The surface covered by the binder on NifW, a nitrogenase-stabilizing protein from Hydrogenobacter, was largely helical and mixed nonpolar side chains with charged ones. The binder, a 94-residue minibinder, met it mainly through its third and fourth helices. All structures and binding outcomes described here were computed, and none came from experiment.

Target sequence: MGILEELQRLKDAEDFFDYFGIDYDERVVKPYRLHILKKFSLYVKEIFESQKELDDEKLRIMLKEGLKKAYETFLTSNPIKERVFKVHKDTMPLRDDGKKV

Starting binder sequence: MSLEEILEELIEALENGDADRFVSILKEIFEEDKNSDAALYFIDIALYSNEDFEDEKLISFLDGPFFNAYLSGLDEEEVYSELLEFIREHLRRR

This is the structural model for those sequences.
């Protein structure tokens, strides 16, 4: 069974990390799971379009690195939040500090 | 509408069980950008980061099929439209 077919059978975002044996922080994966999977799926497409003759071992290494990169995007800064912020010009200050009336 | 105001309206719709309003707000976000990143940001926060909203069926159903939809060659609008309809139907059944 090919690696792509194995990936397509996975159910939860956590299963992808477990498949490659990648340590992850659930507090990062839980709130960004769909973003991580979208970014990973795009890496997977690029790899398979450009690397038609890689053996399975090398392909696995590239795919594992792709998932790590997708996950690491959300460790320190949120580029998606920055993009959303930029689209909504003249944004008000964020109310994430818990102030209450 | 600011980012904070959008999140507040999404969470309010969710608390009131107003599936149509929840999805309508997300549709407007997608139409402005034609890129699902902004809408996914709000979905991830409103549904998956919300401690008052726990629905492992929704999580388990979305992740794999969402990954596979992009690999199948569906365009951004097609993937997002299917995601929103699933969310709407799921919320209506709660």
């Amino acid at each position: 069974m090919g690696i792509l077919e194995e990936l397509q059978r996975l159910k939860d975002a956590e299963d992808f990390f477990d498949y490659f044996g990648i340590d992850y922080d659930e507090r990062v994966v839980k709130p960004y799971r769909l973003h991580i999977l979208k970014k990973f799926s795009l890496y997977v497409k690029e790899i398979f379009e450009s690397q038609k003759e890689l053996d399975d071992e090398k392909l696995r290494i590239m795919l594992k690195e792709g998932l790590k990169k997708a996950y690491e995007t959300f460790l320190t800064s949120n580029p998606i939040k920055e993009r959303v912020f930029k689209v909504h010009k003249d944004t008000m200050p964020l109310r994430d500090d818990g102030k209450k009336v | 509408m600011s980012l904070e105001e959008i999140l507040e309206e999404l969470i309010e719709a969710l608390e009131n069980g107003d599936a149509d309003r929840f999805v309508s707000i997300l549709k407007e976000i997608f139409e402005e950008d034609k890129n699902s990143d902004a809408a996914l940001y709000f979905i991830d926060i409103a549904l998956y980061s919300n401690e008052d909203f726990e629905d492992e069926k929704l999580i388990s159903f979305l992740d794999g099929p969402f990954f596979n939809a992009y690999l199948s060659g569906l365009d951004e609008e097609e993937v997002y439209s299917e995601l929103l309809e699933f969310i709407r139907e799921h919320l209506r059944r709660r």

Each candidate was made by mutating the working design, initially this starting binder, and was compared with it.

## Candidate 1: position 41

Tyr41→Ser, in the binder's third helix, left predicted binding about the same. The tyrosine had rested against the target's Ile80, Lys81 and Val84. Serine lost those contacts but kept a hydrogen bond to target His35, and the binder shifted, its Asp44 gaining a salt bridge to Lys81. These adjustments may have offset the missing ring. The working design was unchanged.

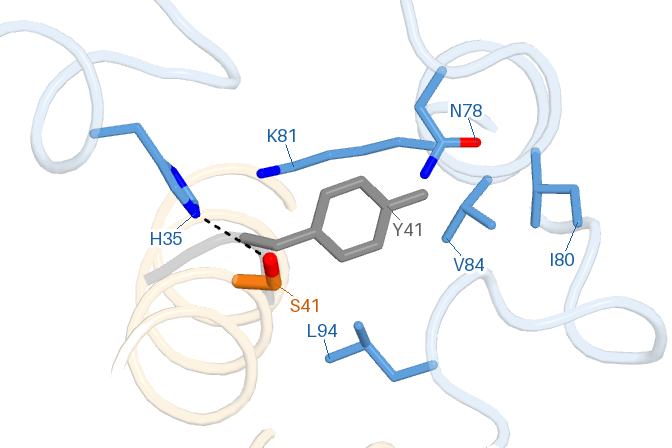
Tyr41→Ser near target His35, Ile80, Lys81 and Val84, with the old side chain gray, the new one orange and target residues blue. Each close-up shows one of several predicted models, with close polar atoms joined by dashes; the description keeps to bonds found in a majority of the models.

## Candidate 2: position 70

With Tyr70→Asp in the fourth helix, the binder was predicted to bind far more weakly. Tyrosine had lain against target Lys38 and Ser41, whereas the variant could not be placed reliably. Although aspartate can pair with lysine, a broad ring covering the lysine's hydrocarbon stem may have mattered more here. Tyrosine was retained.

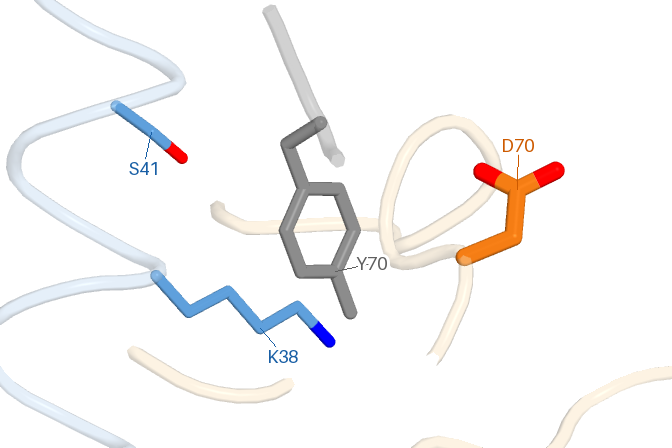
Tyr70→Asp beside target Lys38 and Ser41, with the variant overlaid on the earlier pose.

## Candidate 3: positions 40 and 63

Leu40→Met and Asp63→Gln together were expected to hurt. Leu40, in the third helix, had touched target Leu34 and His35. Asp63, in the fourth, had formed a salt bridge with target Arg33 and a hydrogen bond to the Ala13 backbone, despite lying near the acidic Asp12 and Glu14. No dependable complex emerged. Losing the salt bridge was a plausible cause, but the mutations could not be separated, and both were dropped.

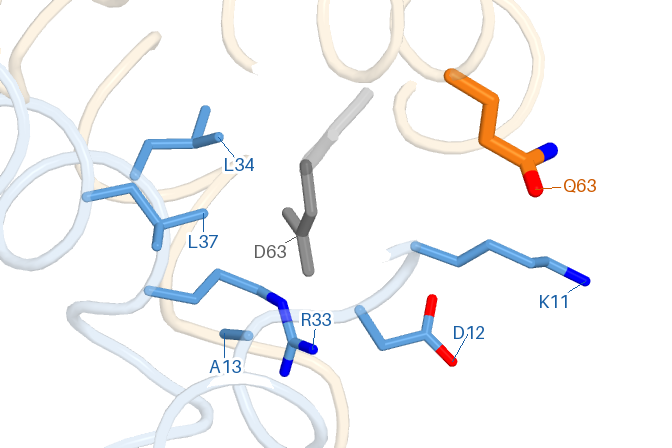
Asp63→Gln near target Asp12, Ala13 and Arg33, with the variant superimposed on the earlier pose.

## Candidate 4: positions 34 and 66

The candidate carrying Lys34→Glu and Phe66→Val was predicted to bind more tightly. The binder's loop residue 34 made no lasting target contact in either form. In the fourth helix, valine preserved phenylalanine's contacts with target Leu34 and Lys38, while binder Ser60, Leu62 and Phe67 gained contacts. The smaller side chain may have let the helix settle closer, although the charge reversal could also have contributed. Both mutations entered the working design.

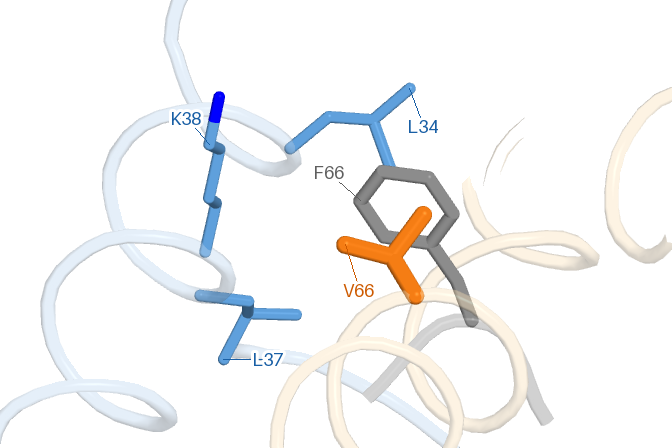
Phe66→Val beside target Leu34, Leu37 and Lys38.

## Candidate 5: positions 63 and 76

Weaker binding was predicted for Asp63→Gly combined with Glu76→Val. Glycine only grazed the target patch that aspartate had engaged, and valine, in the fifth helix, gave up the glutamate's salt bridge to target Lys38. The binder also shifted. Removing two salt bridges offered a likely explanation, though neither mutation could be blamed individually. Neither was kept.

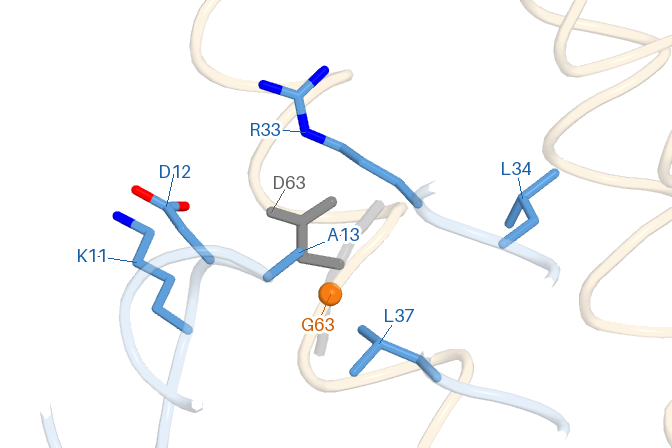
Asp63→Gly near target Asp12, Ala13, Arg33 and Leu37.

## Candidate 6: positions 3 and 63

Leu3→Pro with Asp63→Leu was expected to hurt severely. Leu3 had no persistent target contact in the working design, but proline could have disturbed the first helix. Leucine at 63 could supply neither the charge for target Arg33 nor a side-chain hydrogen bond to Ala13. The binder's position became uncertain, and the pair was discarded.

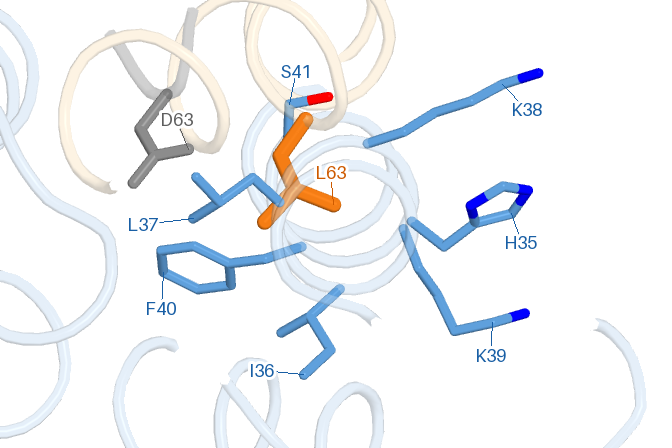
Asp63→Leu with target residues His35 to Ser41, the variant overlaid on the earlier pose.

## Candidate 7: positions 4 and 71

After Glu4→His and Leu71→Phe, the binder was predicted to bind more weakly. Histidine, in the first helix, merely brushed target Asp90, where glutamate had made no regular contact. In the fourth helix, phenylalanine kept leucine's contacts with target Leu4, Val44 and Lys45 and added a backbone hydrogen bond to Ser41, but lost Gln8. Binder Asn68 also lost its hydrogen bond to Gln8, so the ring may have unsettled this corner, though a role for histidine remained possible. The working design stood.

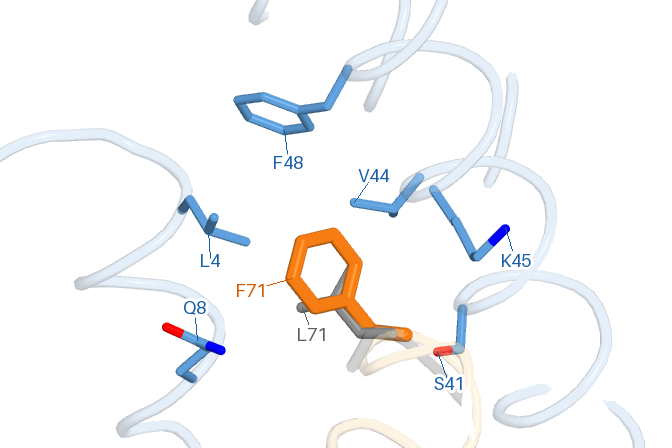
Leu71→Phe among target Leu4, Gln8, Ser41, Val44 and Lys45.

## Candidate 8: position 67

A large loss of predicted affinity followed Phe67→Ser. From the fourth helix, the phenylalanine had reached a mostly nonpolar pocket formed by target Leu7, Gln8, Phe16, Phe40, Ser41 and Val44. A small, polar serine would leave that pocket largely empty, which probably explained why no convincing complex was obtained. Phenylalanine stayed.

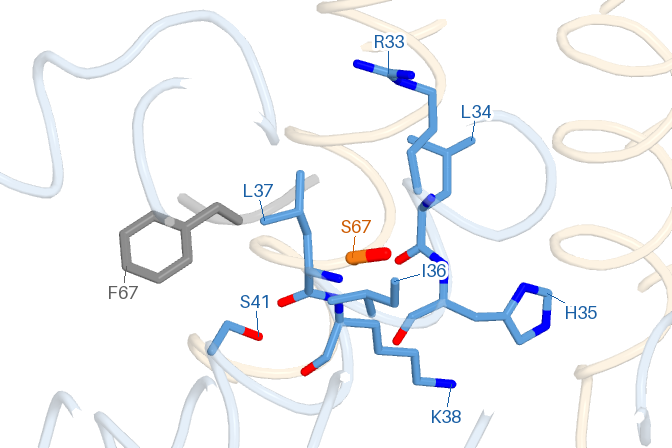
Phe67→Ser with target Arg33 to Lys38 and Ser41, the variant superimposed on the earlier pose.

## Candidate 9: positions 43 and 73

Ile43→Val and Gly73→Lys were jointly expected to hurt a great deal. Ile43, in the third helix, had touched target Leu34, and the loop residue Gly73 had skimmed target Lys45. The variant had no reliable placement. Valine may have thinned the nonpolar contact, or lysine may have strained the loop and repelled Lys45. Neither was carried forward.

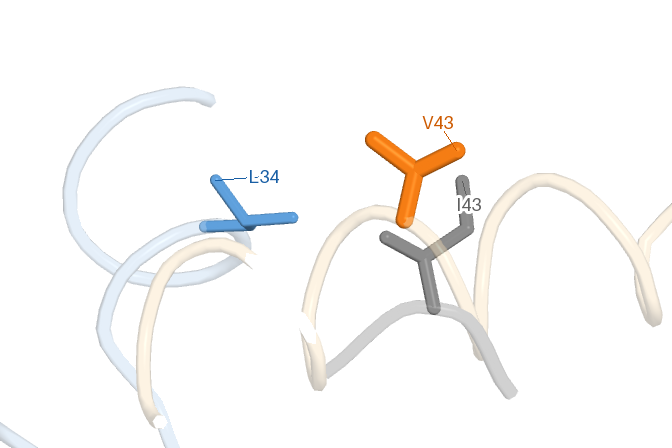
Ile43→Val beside target Leu34, with the variant overlaid on the earlier pose.

## Candidate 10: position 44

Asp44→Glu, in the third helix, was expected to help. Aspartate had already hydrogen-bonded to target His35 and the Leu34 backbone. Glutamate kept both bonds, added one to the His35 backbone and lay against that residue as well. Its extra methylene apparently brought the same charge within better reach of these backbone groups. The mutation joined the working design.

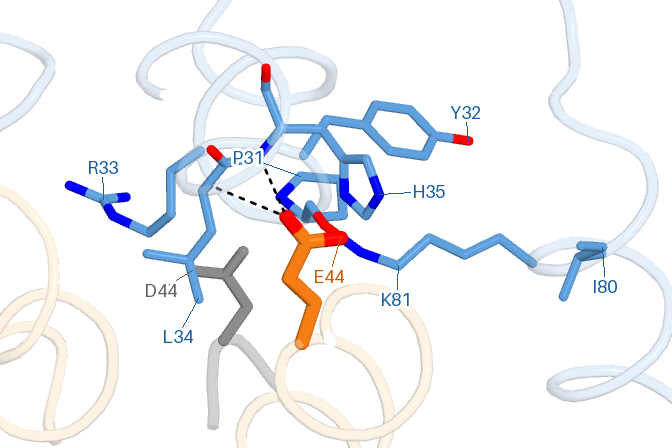
Asp44→Glu near target Pro31, Tyr32, Leu34 and His35.

## Candidate 11: positions 40 and 65

Tighter binding was predicted for Leu40→Met together with Pro65→Leu. Methionine touched target Leu34 and His35 as leucine had, and binder residue 65 remained without a lasting target contact. Binder Tyr48 moved from target Pro31 to Arg33 and Leu34, while a few other contacts lapsed. Removing proline may have steadied the fourth helix, or flexible methionine may have fitted better; the contacts did not settle the question. Both were adopted.

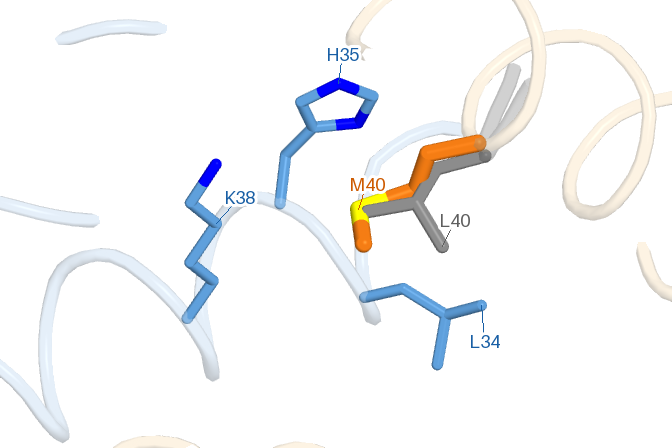
Leu40→Met near target Leu34, His35 and Lys38, with the old binder overlaid on the new pose.

## Candidate 12: positions 48 and 63

Combining Tyr48→Glu with Asp63→Gln gave a binder predicted to bind much more weakly. Glutamate, in the third helix, lost the tyrosine's contacts with target Arg33 and Leu34 and only grazed Lys30 and Pro31. Glutamine kept the hydrogen bond to target Ala13 and gained one to Asp12, but forfeited the Arg33 salt bridge. Loosening Arg33 from two sides may have outweighed the relief from nearby negative charges. The pair was set aside.

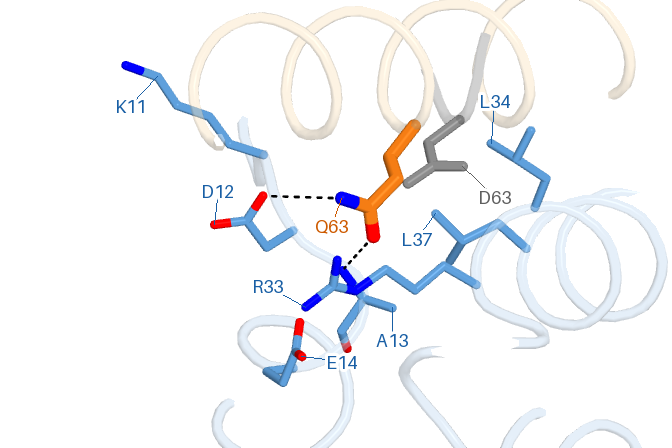
Asp63→Gln among target Asp12, Ala13, Glu14, Arg33 and Leu37.

## Candidate 13: position 48

Tyr48→Glu alone was expected to hurt. Glutamate lay against target Lys30 and Pro31 instead of Arg33 and Leu34, suggesting that the ring's cover was worth more than an added negative charge. The loss was smaller than in the preceding candidate, implying that Asp63→Gln had carried a cost of its own there. Tyr48 was retained.

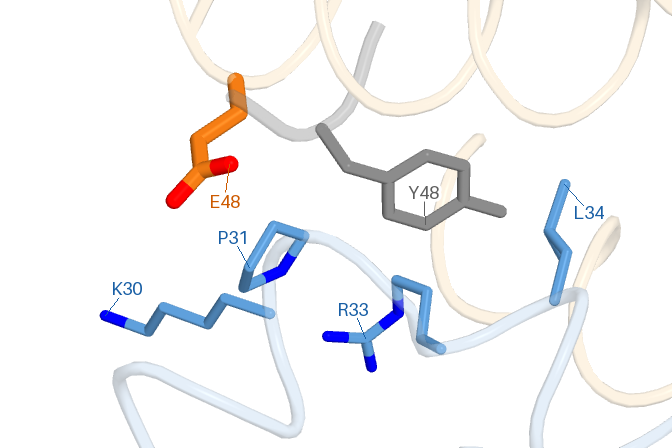
Tyr48→Glu near target Lys30, Pro31, Arg33 and Leu34.

## Candidate 14: position 29

The Ile29→Asn variant was predicted to bind more weakly. Neither residue, in the binder's second helix, made sustained contact with the target, yet the complex shifted and binder Tyr48 left target Arg33 and Leu34. The effect was presumably indirect, perhaps because a polar residue disturbed the binder's own nonpolar interior. Isoleucine was kept.

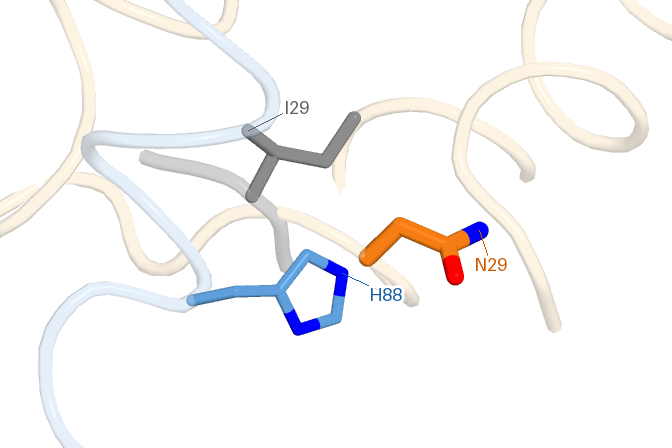
Ile29→Asn, shown with target His88.

## Candidate 15: position 68

For Asn68→Arg, predicted affinity fell sharply. Asparagine, in the fourth helix, had rested against target Gln8 and hydrogen-bonded to its backbone. The much longer, charged arginine probably could not reproduce this close arrangement, and the modelled complex became unreliable. The working design kept asparagine.

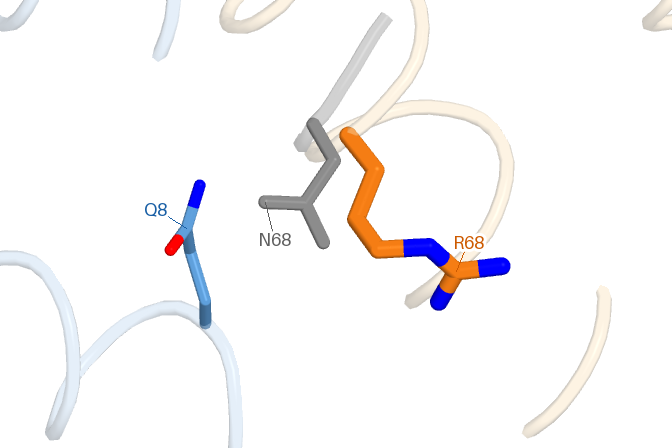
Asn68→Arg beside target Gln8.

## Candidate 16: position 41

Tyr41→Asn made little difference to predicted binding. Tyrosine had touched target Tyr32, His35, Ile80, Lys81 and Val84; asparagine kept only Lys81, to which it hydrogen-bonded. Binder Leu3 and Ile45 gained contacts with target Val84 and Phe85, respectively. As with serine, polar bonding and adjustments elsewhere seemed to compensate for the ring. The mutation was not adopted.

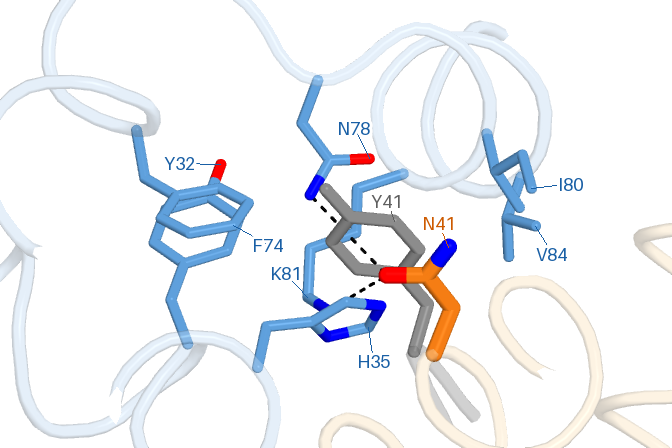
Tyr41→Asn near target Tyr32, His35, Ile80, Lys81 and Val84.

## Candidate 17: positions 51 and 70

Glu51→Pro paired with Tyr70→Thr was expected to hurt badly. Glu51 sat in a binder loop without steady target contact, while Tyr70 had covered target Lys38. No trustworthy placement was found. The result echoed Tyr70→Asp and was consistent with a need for the large ring, although proline might also have distorted the loop. Both mutations were dropped.

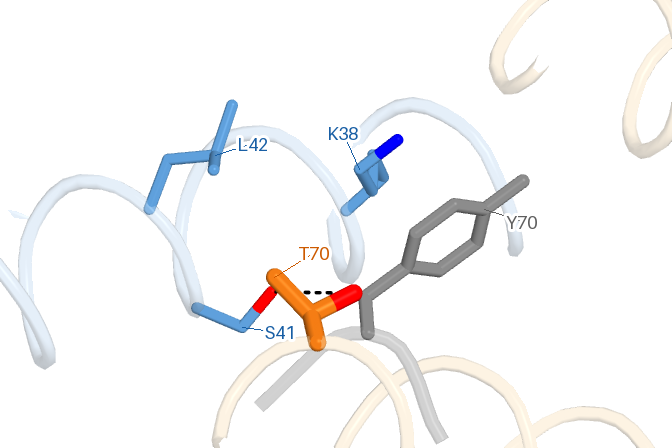
Tyr70→Thr near target Lys38, Ser41 and Leu42.

## The resulting design and its target

The best design overall was candidate 11, carrying Lys34→Glu, Leu40→Met, Asp44→Glu, Pro65→Leu and Phe66→Val. It was predicted to bind far more tightly than the starting binder, with a confidently modelled interface.

Final binder sequence: MSLEEILEELIEALENGDADRFVSILKEIFEEDENSDAAMYFIEIALYSNEDFEDEKLISFLDGLVFNAYLSGLDEEEVYSELLEFIREHLRRR

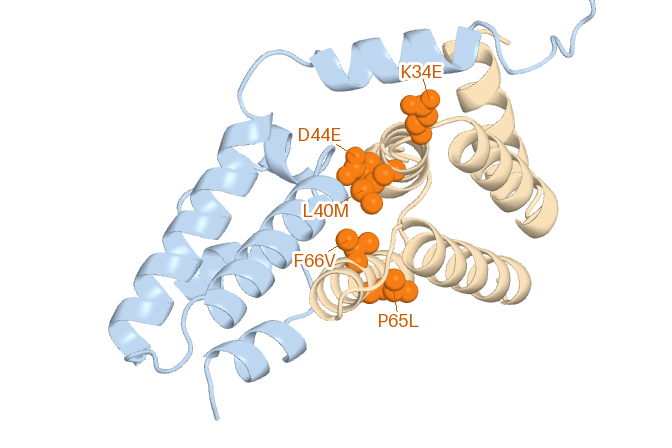
The final complex, with the target pale blue, the binder pale orange and side chains differing from the start as orange spheres.

On the binder's fourth helix, the predictions favored a large nonpolar side chain at 67 for the pocket around target Phe16 and Phe40, a short hydrogen-bonding residue at 68 for the Gln8 backbone, and an aromatic ring at 70 over Lys38. Aspartate appeared preferable at 63, opposite target Arg33, although every replacement was tested alongside another mutation. On the third helix, they favored glutamate at 44 to reach the backbone of target Leu34 and His35, and tyrosine at 48 against Arg33 and Leu34. Position 41 tolerated small polar residues despite the tyrosine's extensive contacts.

Support for binder Glu34, Met40, Leu65 and Val66 came only from paired mutations, as did the case for keeping Ile43, Leu71, Gly73 and Glu76. The changes to avoid, on these predictions, were replacing the rings at 48, 67 or 70 with small or acidic residues, placing a long basic side chain at 68, removing the charge at 63, and putting a polar residue in place of Ile29, even though it made no steady contact with the target.